# Designing a minibinder for glycine cleavage system H protein

The binder covered a surface of the glycine cleavage system H protein from Acidobacteriota built from strands, adjoining loops and an acidic, partly helical stretch. The surface combined nonpolar side chains with exposed backbone and several carboxylates. Nothing was tested in an assay: all structures and effects on binding came from a model's predictions.

Target sequence: MGNNPNDIIKVTVDKFIFTFPVGLRYSDSGLWIRLEEGLARVGLSDFAQQRNGDIAFANLPDMGSLVDAGDEIASIETVKVNISLPSPLKGRIVETNSALEDSPELINQDPYGSGWMVVLEVEGLEQEIGKLLDADAYARIAQQQADAELKL

Starting binder, 92 residues: LDLYRFLFERAGEIRRDPELAVRVLMMLFFRIARIEDRGIMFERAALFQELVRRMVGDDEDAREKAERLKRNLIRKYREKFGPSEELERLLQ

This is the structural model for those sequences.
Amino acid sequence: MGNNPNDIIKVTVDKFIFTFPVGLRYSDSGLWIRLEEGLARVGLSDFAQQRNGDIAFANLPDMGSLVDAGDEIASIETVKVNISLPSPLKGRIVETNSALEDSPELINQDPYGSGWMVVLEVEGLEQEIGKLLDADAYARIAQQQADAELKL
Amino acid sequence: LDLYRFLFERAGEIRRDPELAVRVLMMLFFRIARIEDRGIMFERAALFQELVRRMVGDDEDAREKAERLKRNLIRKYREKFGPSEELERLLQ
């Protein structure tokens, strides 16, 4: 169960359930990364989308753009706040999810599927993706953050 | 009801603050999007359109975002109740 890349870690905090697919990598800013035939698909995690609430706008970079790790790769806008999402990797934007222009709620409804945001071309992808958090490590961070928010 | 009356009375002030205008419209969009009654949702979409006309001025970012919210509202309505040519014309 824990070793299958299709497995999902579930963390329950109070009445909320957060999911963390085992086969993905994660940034500490709340992005997931999936390795796809030498490319990196990136989206917002279930934990991050639940914390941010309903998304009214998703703003994606131009195709062909170059980004360094930490540069804004995307932003989301909610009623409460606009959130800049730092790139987890250095690379070139080779695909963007144009559906998010009119359907940003896909990020809320299907974060690991149709809610994906960009695809990056990354030099040394296998080595670079190994530097990111695995599902277990990210789930522990998310649980700690969620627990801290309950005590406020 | 009281919320819409308040916004209509304040539309001129809101128009002078494009960021506020967009935030108000986002709030209204989410309230309308969860309405389950066809007639009520249509009526509130009409009020939304009128508020867009009054609260959104010449700021290009605010205009673009208002148009995106209108398109999303049409889609939400279509998903729940099927297409409505009347609503699509109203929100153009």
């Amino acid at each position: 169960m824990g070793n299958n890349p299709n497995d999902i870690i579930k963390v329950t905090v109070d009445k909320f359930i957060f999911t963390f697919p085992v086969g993905l990598r994660y940034s500490d800013s709340g992005l997931w990364i999936r390795l796809e035939e030498g490319l990196a698909r990136v989206g917002l995690s279930d934990f991050a989308q639940q914390r941010n609430g309903d998304i009214a706008f998703a703003n994606l970079p131009d195709m062909g753009s170059l980004v360094d790790a930490g540069d804004e790769i995307a932003s989301i806008e909610t009623v409460k706040v606009n959130i800049s999402l730092p790139s987890p990797l250095k690379g070139r934007i080779v695909e963007t999810n144009s559906a998010l222009e009119d359907s940003p709620e896909l990020i809320n409804q299907d974060p690991y599927g149709s809610g994906w945001m960009v695809v990056l071309e990354v030099e040394g992808l296998e080595q670079e993706i190994g530097k990111l958090l695995d599902a277990d490590a990210y789930a522990r961070i998310a649980q700690q953050q969620a627990d801290a928010e309950l005590k406020l | 009801l009281d919320l819409y009356r308040f916004l209509f009375e304040r539309a001129g002030e809101i128009r002078r603050d494009p960021e506020l205008a967009v935030r108000v419209l986002m709030m209204l969009f989410f309230r309308i999007a969860r309405i389950e009654d066809r007639g009520i949702m249509f009526e509130r979409a009409a009020l939304f359109q009128e508020l867009v006309r009054r609260m959104v001025g010449d700021d290009e970012d605010a205009r673009e975002k208002a148009e995106r919210l209108k398109r999303n509202l049409i889609r939400k309505y279509r998903e729940k109740f099927g297409p409505s040519e009347e609503l699509e014309r109203l929100l153009q």

The binder's helix 2 lay against the target's D54, A56, F57, T78 and V79. Its helix 4 crossed the target's F57 and E77 and reached D102, S103 and E105. Each trial introduced mutations into the running best, initially the starting binder, and was judged against it.

## The contacts around A56 and F57

Trial 1 made F30→Y in helix 2, where the phenylalanine rested on the target's D54, A56 and V79. The modelled interface deteriorated sharply. No reliable binding arrangement emerged, so the contacts offered no explanation, although the added hydroxyl may have been hard to accommodate in a close-fitting site.

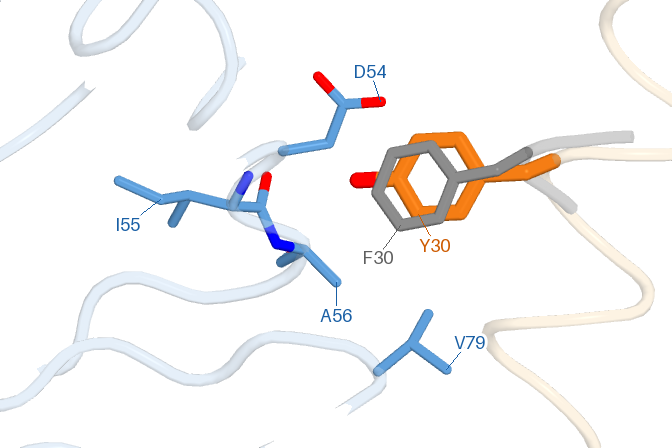
F30→Y near target D54, A56 and V79, with the old side chain gray, the new one orange and target residues blue. Here and below, any dashes link polar atoms that lie close in one sampled model; only those that persist from model to model count as bonds in the text.

Trial 2 combined R10→H/R68→I. The binder's R10, in helix 1, had no lasting contact with the target, while R68, in helix 4, lay on target F57 and hydrogen-bonded to the A58 backbone. Predicted affinity fell. Histidine also stayed clear, isoleucine kept only the F57 contact, and binder R75 lost hold of target S103. This trial alone could not apportion the loss.

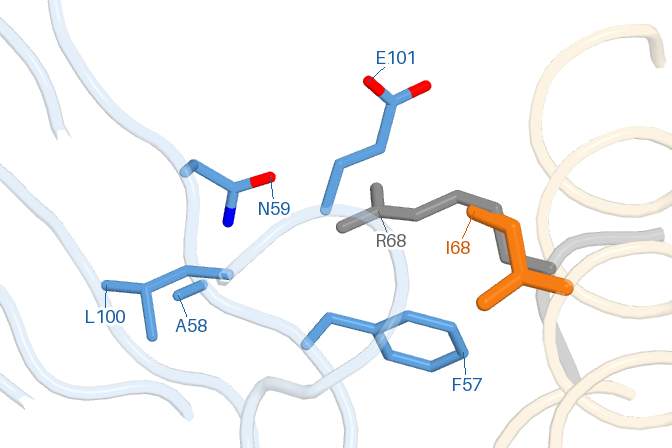
R68→I near target F57, A58 and E101.

In trial 3, K65→D replaced a helix 4 lysine that leaned on target F57 and formed a salt bridge with E77. The variant was expected to be a weaker binder. Aspartate still touched F57 but set a negative charge beside E77. That repulsion probably outweighed gains elsewhere, including a salt bridge from binder R68 to target E101.

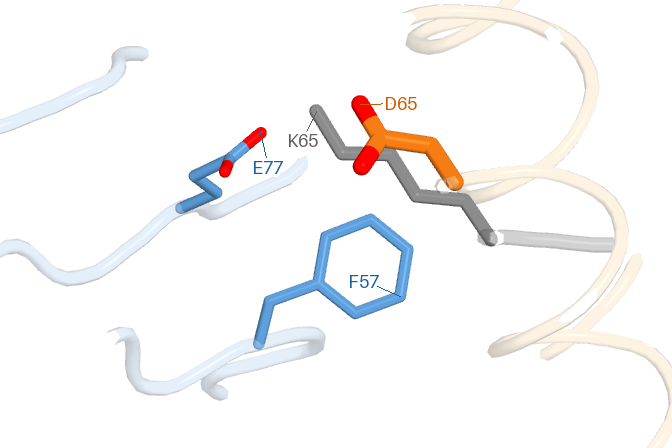
K65→D beside target F57 and E77.

Trial 4 made R68→I alone, again replacing the arginine that contacted target F57 and A58. It was predicted to weaken binding, so this mutation could account for trial 2 without R10→H. Isoleucine still met F57, but lacked the reach, hydrogen-bond donors and positive charge that likely suited this acidic neighbourhood.

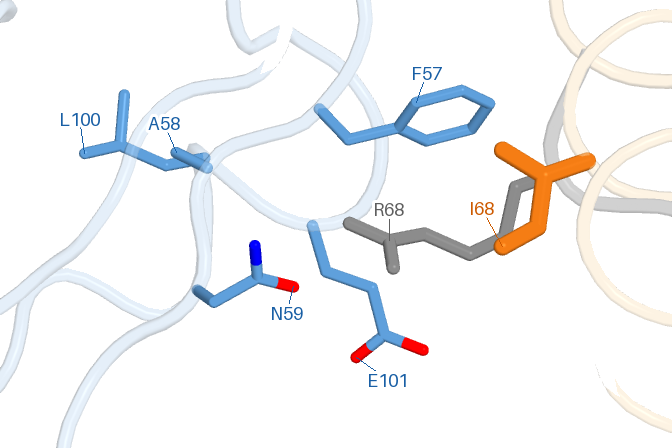
R68→I with target F57, A58 and N59.

## Beside V79 and E101

Trial 5 introduced M27→L in helix 2, where the methionine only grazed target V79. Predicted affinity was essentially unchanged. Leucine made the same glancing contact, suggesting that either nonpolar side chain served at this peripheral position.

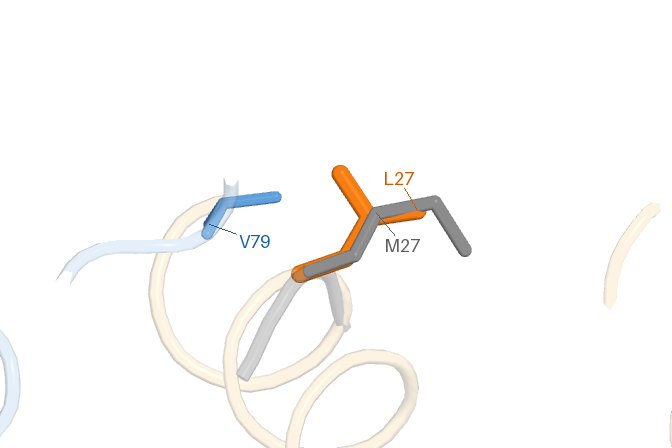
M27→L beside target V79.

Trial 6 returned to the arginine on target F57 and A58 with R68→K. The modelled interface held about level. Lysine lay on F57 and traded the backbone hydrogen bond for a salt bridge with target E101, while binder R75 lost its hydrogen bond to S103. A long cationic side chain apparently preserved what isoleucine could not. The starting binder remained the running best.

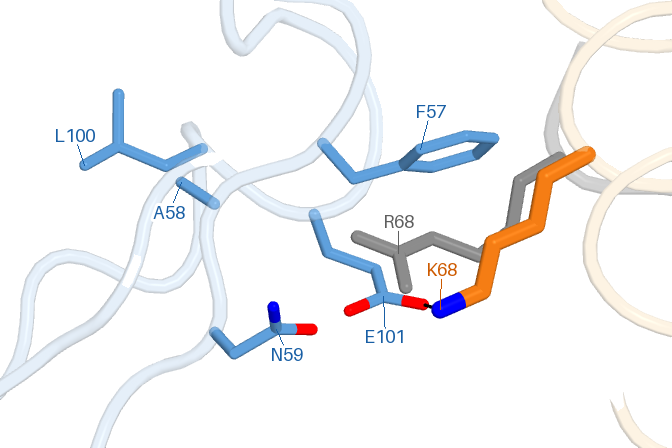
R68→K near target F57, A58 and E101.

Trial 7 made R23→K in helix 2, whose arginine had hydrogen-bonded to the backbone of target V79. Predicted affinity rose, and the mutation was carried forward. Lysine packed against V79 and donated hydrogen bonds to the T78 backbone and to N82. Its compact amino group probably fitted among these acceptors better than the broad guanidinium had.

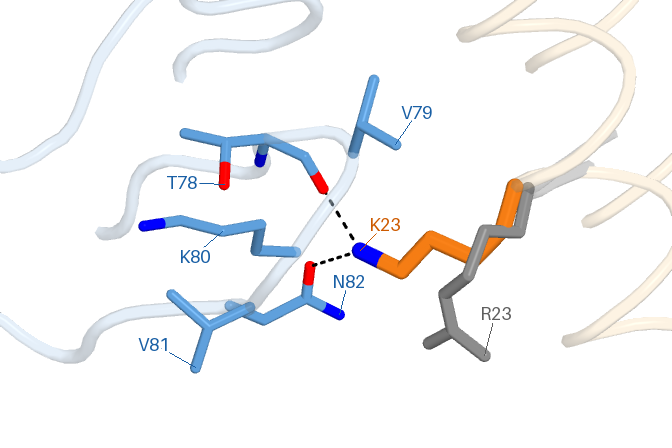
R23→K beside target T78, V79 and N82.

## The A56 patch and the D102–E105 edge

Trial 8 paired F30→M/R75→K. Binder F30 covered target D54, A56 and V79. In helix 4, R75 hydrogen-bonded to the target's D102 backbone and S103, packed on S103 and formed a salt bridge with E105. The pair was predicted to weaken binding greatly. Methionine lost V79, and lysine kept only the S103 hydrogen bond, so either could have contributed.

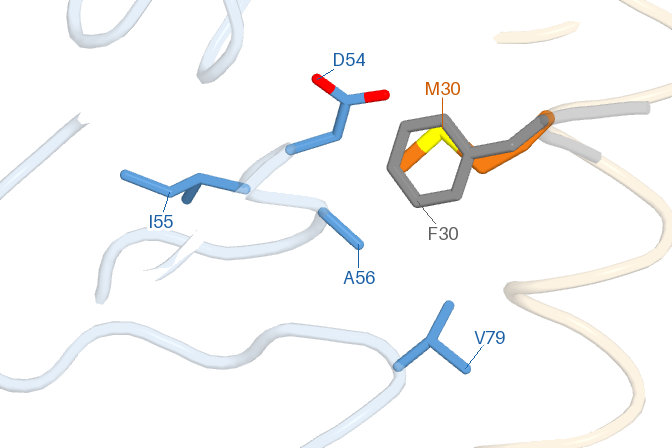
F30→M near target D54, A56 and V79.

In trial 9, F30→S alone replaced the ring lying across target D54, A56 and V79. Predicted affinity fell steeply. Serine merely brushed D54, presumably leaving the nonpolar patch uncovered. Together with tyrosine, this suggested that the site demanded both bulk and an apolar ring edge.

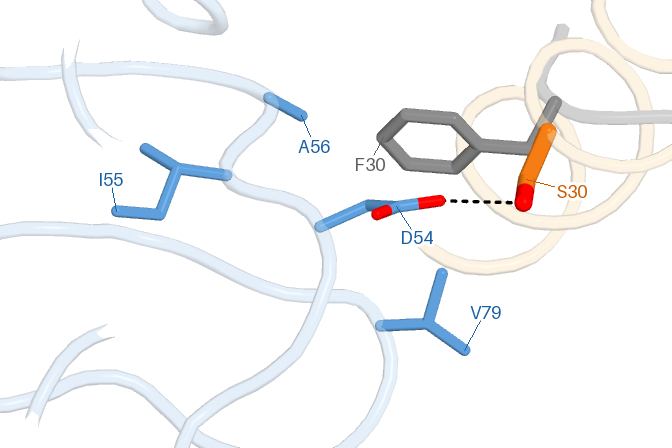
F30→S near target D54, A56 and V79.

Trial 10 made R75→M, replacing the arginine linked to target D102, S103 and E105. The variant was expected to bind about as well as the running best, and was not kept. Methionine made no persistent contact, so the arginine's polar bonds seemed to add little, perhaps because water competed for them. This pointed towards F30→M as the problem in trial 8, without proving it.

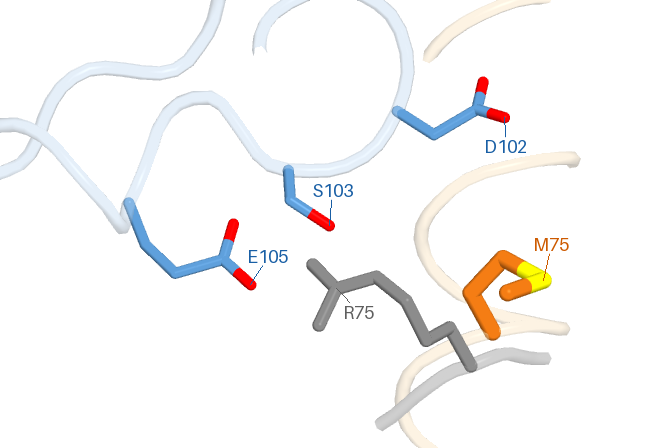
R75→M near target D102, S103 and E105.

Trial 11 changed the ring on the target's A56 patch and the arginine by its E105 together, as F30→Q/R75→F. The modelled interface deteriorated. Glutamine only skimmed target D54, I55, A56 and V79, and the new phenylalanine rested on D102. Binder R68 and R71 formed salt bridges with target E101, R71 abandoning D102. Poorer packing at position 30 was the likelier cause, though neither mutation was isolated.

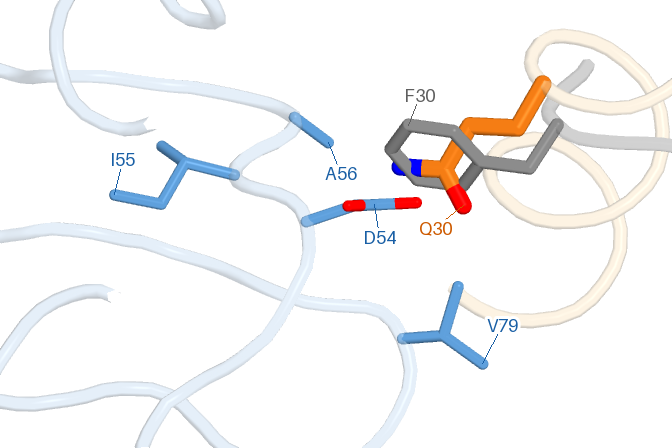
F30→Q near target D54, I55, A56 and V79.

## Along helix 4, from F57 to E105

Trial 12 introduced K65→F/L69→F. Both original helix 4 residues lay on target F57, and the lysine also paired with E77. The result was expected to be a far weaker binder. The model found no dependable placement for it; crowding around F57 and loss of the lysine's charge were both plausible reasons.

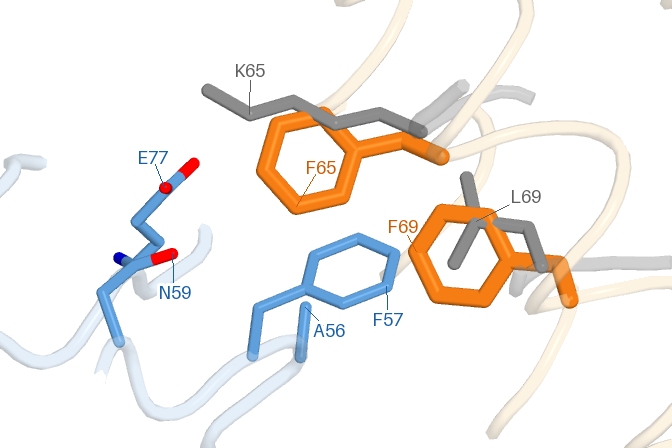
K65→F/L69→F near target A56, F57 and E77.

Trial 13 changed only the leucine against target F57, with L69→W. Predicted affinity dropped sharply. Again no convincing complex formed, leaving no contacts to inspect. The simplest inference was that this position had room for leucine but not for a large aromatic group, which would also fit trial 12.

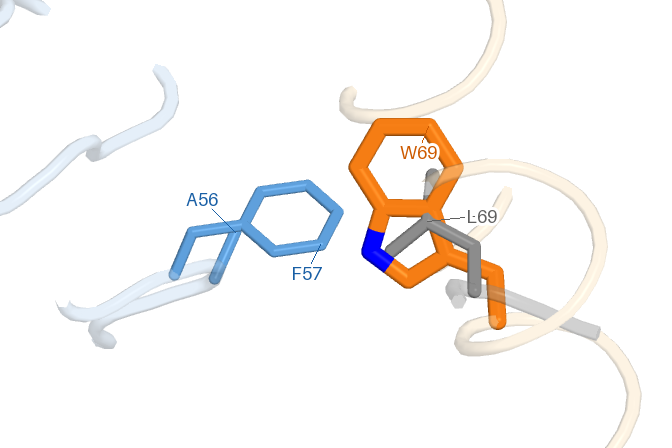
L69→W beside target A56 and F57.

Trial 14 made R75→Y at the arginine contacting target D102, S103 and E105. The modelled interface neither improved nor deteriorated appreciably, and the running best stayed. Tyrosine settled on D102, which lost its salt bridge with binder R71, while binder F30 gained contact with target I55 and binder R68 with target N59. As with methionine, position 75 appeared tolerant.

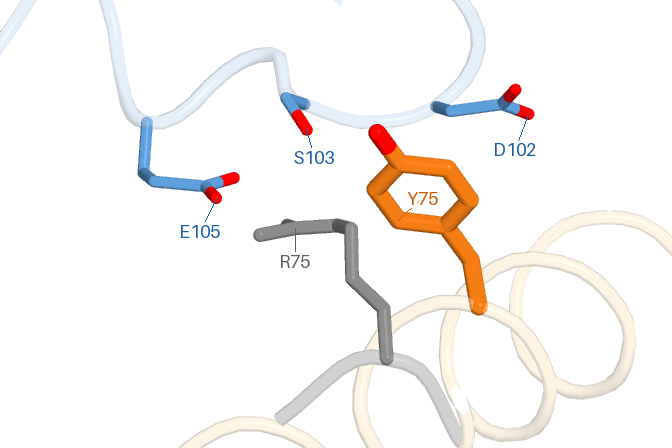
R75→Y near target D102, S103 and E105.

In trial 15, N72→R replaced a helix 4 asparagine in only faint contact with target D102 and P104. The mutation was predicted to strengthen binding and joined the running best. Arginine packed on both residues, hydrogen-bonded to the target's A56 backbone and formed a salt bridge with E105. Its length and charge probably let it span a gap that asparagine had left open.

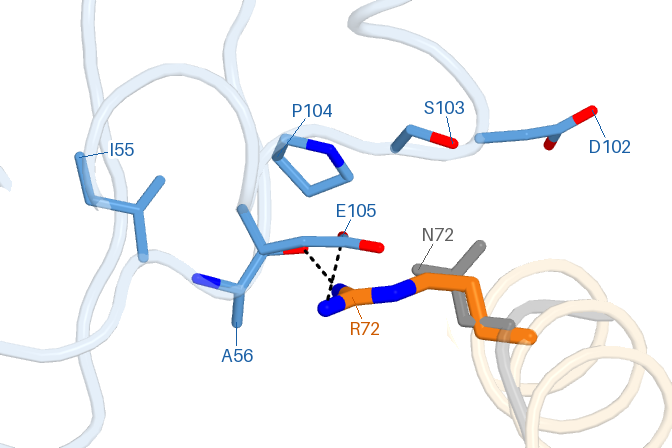
N72→R near target A56, D102, P104 and E105.

Trial 16 combined R68→K/K76→I in helix 4. Binder R68 now lay on target F57 and hydrogen-bonded to the E101 backbone, while K76 formed a salt bridge with E105. The modelled interface improved, and both mutations were kept. K68 packed on F57 and E101 and paired with the latter's charge; I76 had no stable contact. Binder R72 shifted its hydrogen bond from target A56 to I55 and its packing from P104 to E105, possibly using space that K76 had vacated. Neither mutation could take the credit alone, since R68→K had been neutral in an earlier background and K76→I was never isolated.

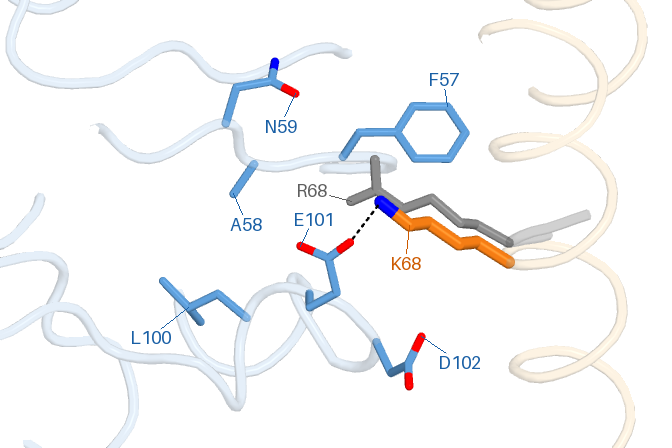
R68→K near target F57, E101 and D102.

## What this surface asks of a binder

The best design carried R23→K/R68→K/N72→R/K76→I and was expected to be a much stronger binder than the starting one.

Final sequence: LDLYRFLFERAGEIRRDPELAVKVLMMLFFRIARIEDRGIMFERAALFQELVRRMVGDDEDAREKAEKLKRRLIRIYREKFGPSEELERLLQ

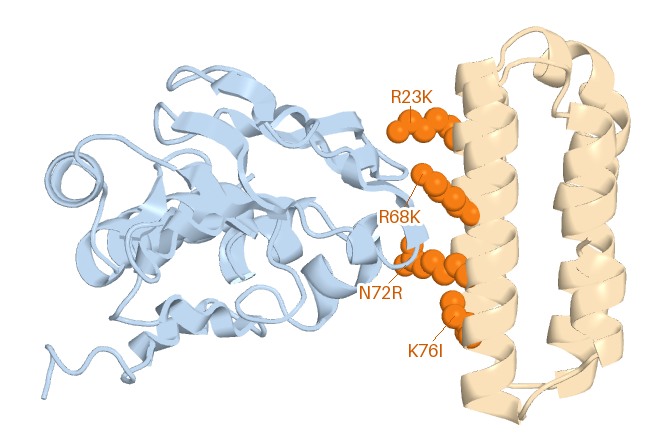
The final complex, with the target pale blue, the binder pale orange and side chains differing from the start as orange spheres.

The predictions favored a closely fitted nonpolar centre: binder F30 over target A56 and V79, and binder L69 against target F57. Binder M26 also packed across this centre, though it was never varied.

Around that centre, they favored long, positive side chains: binder K23 by the target's T78 backbone and N82, K65 by target E77, lysine or arginine at 68 near target E101, and R72 reaching the target's backbone and E105. Binder positions 27 and 75 tolerated substitution, and the salt bridge from 76 was dispensable in the final combination.

They disfavored small or polar replacements at binder position 30, even tyrosine, as well as bulky aromatics at 69, a negative charge at 65 and a short hydrophobic side chain at 68.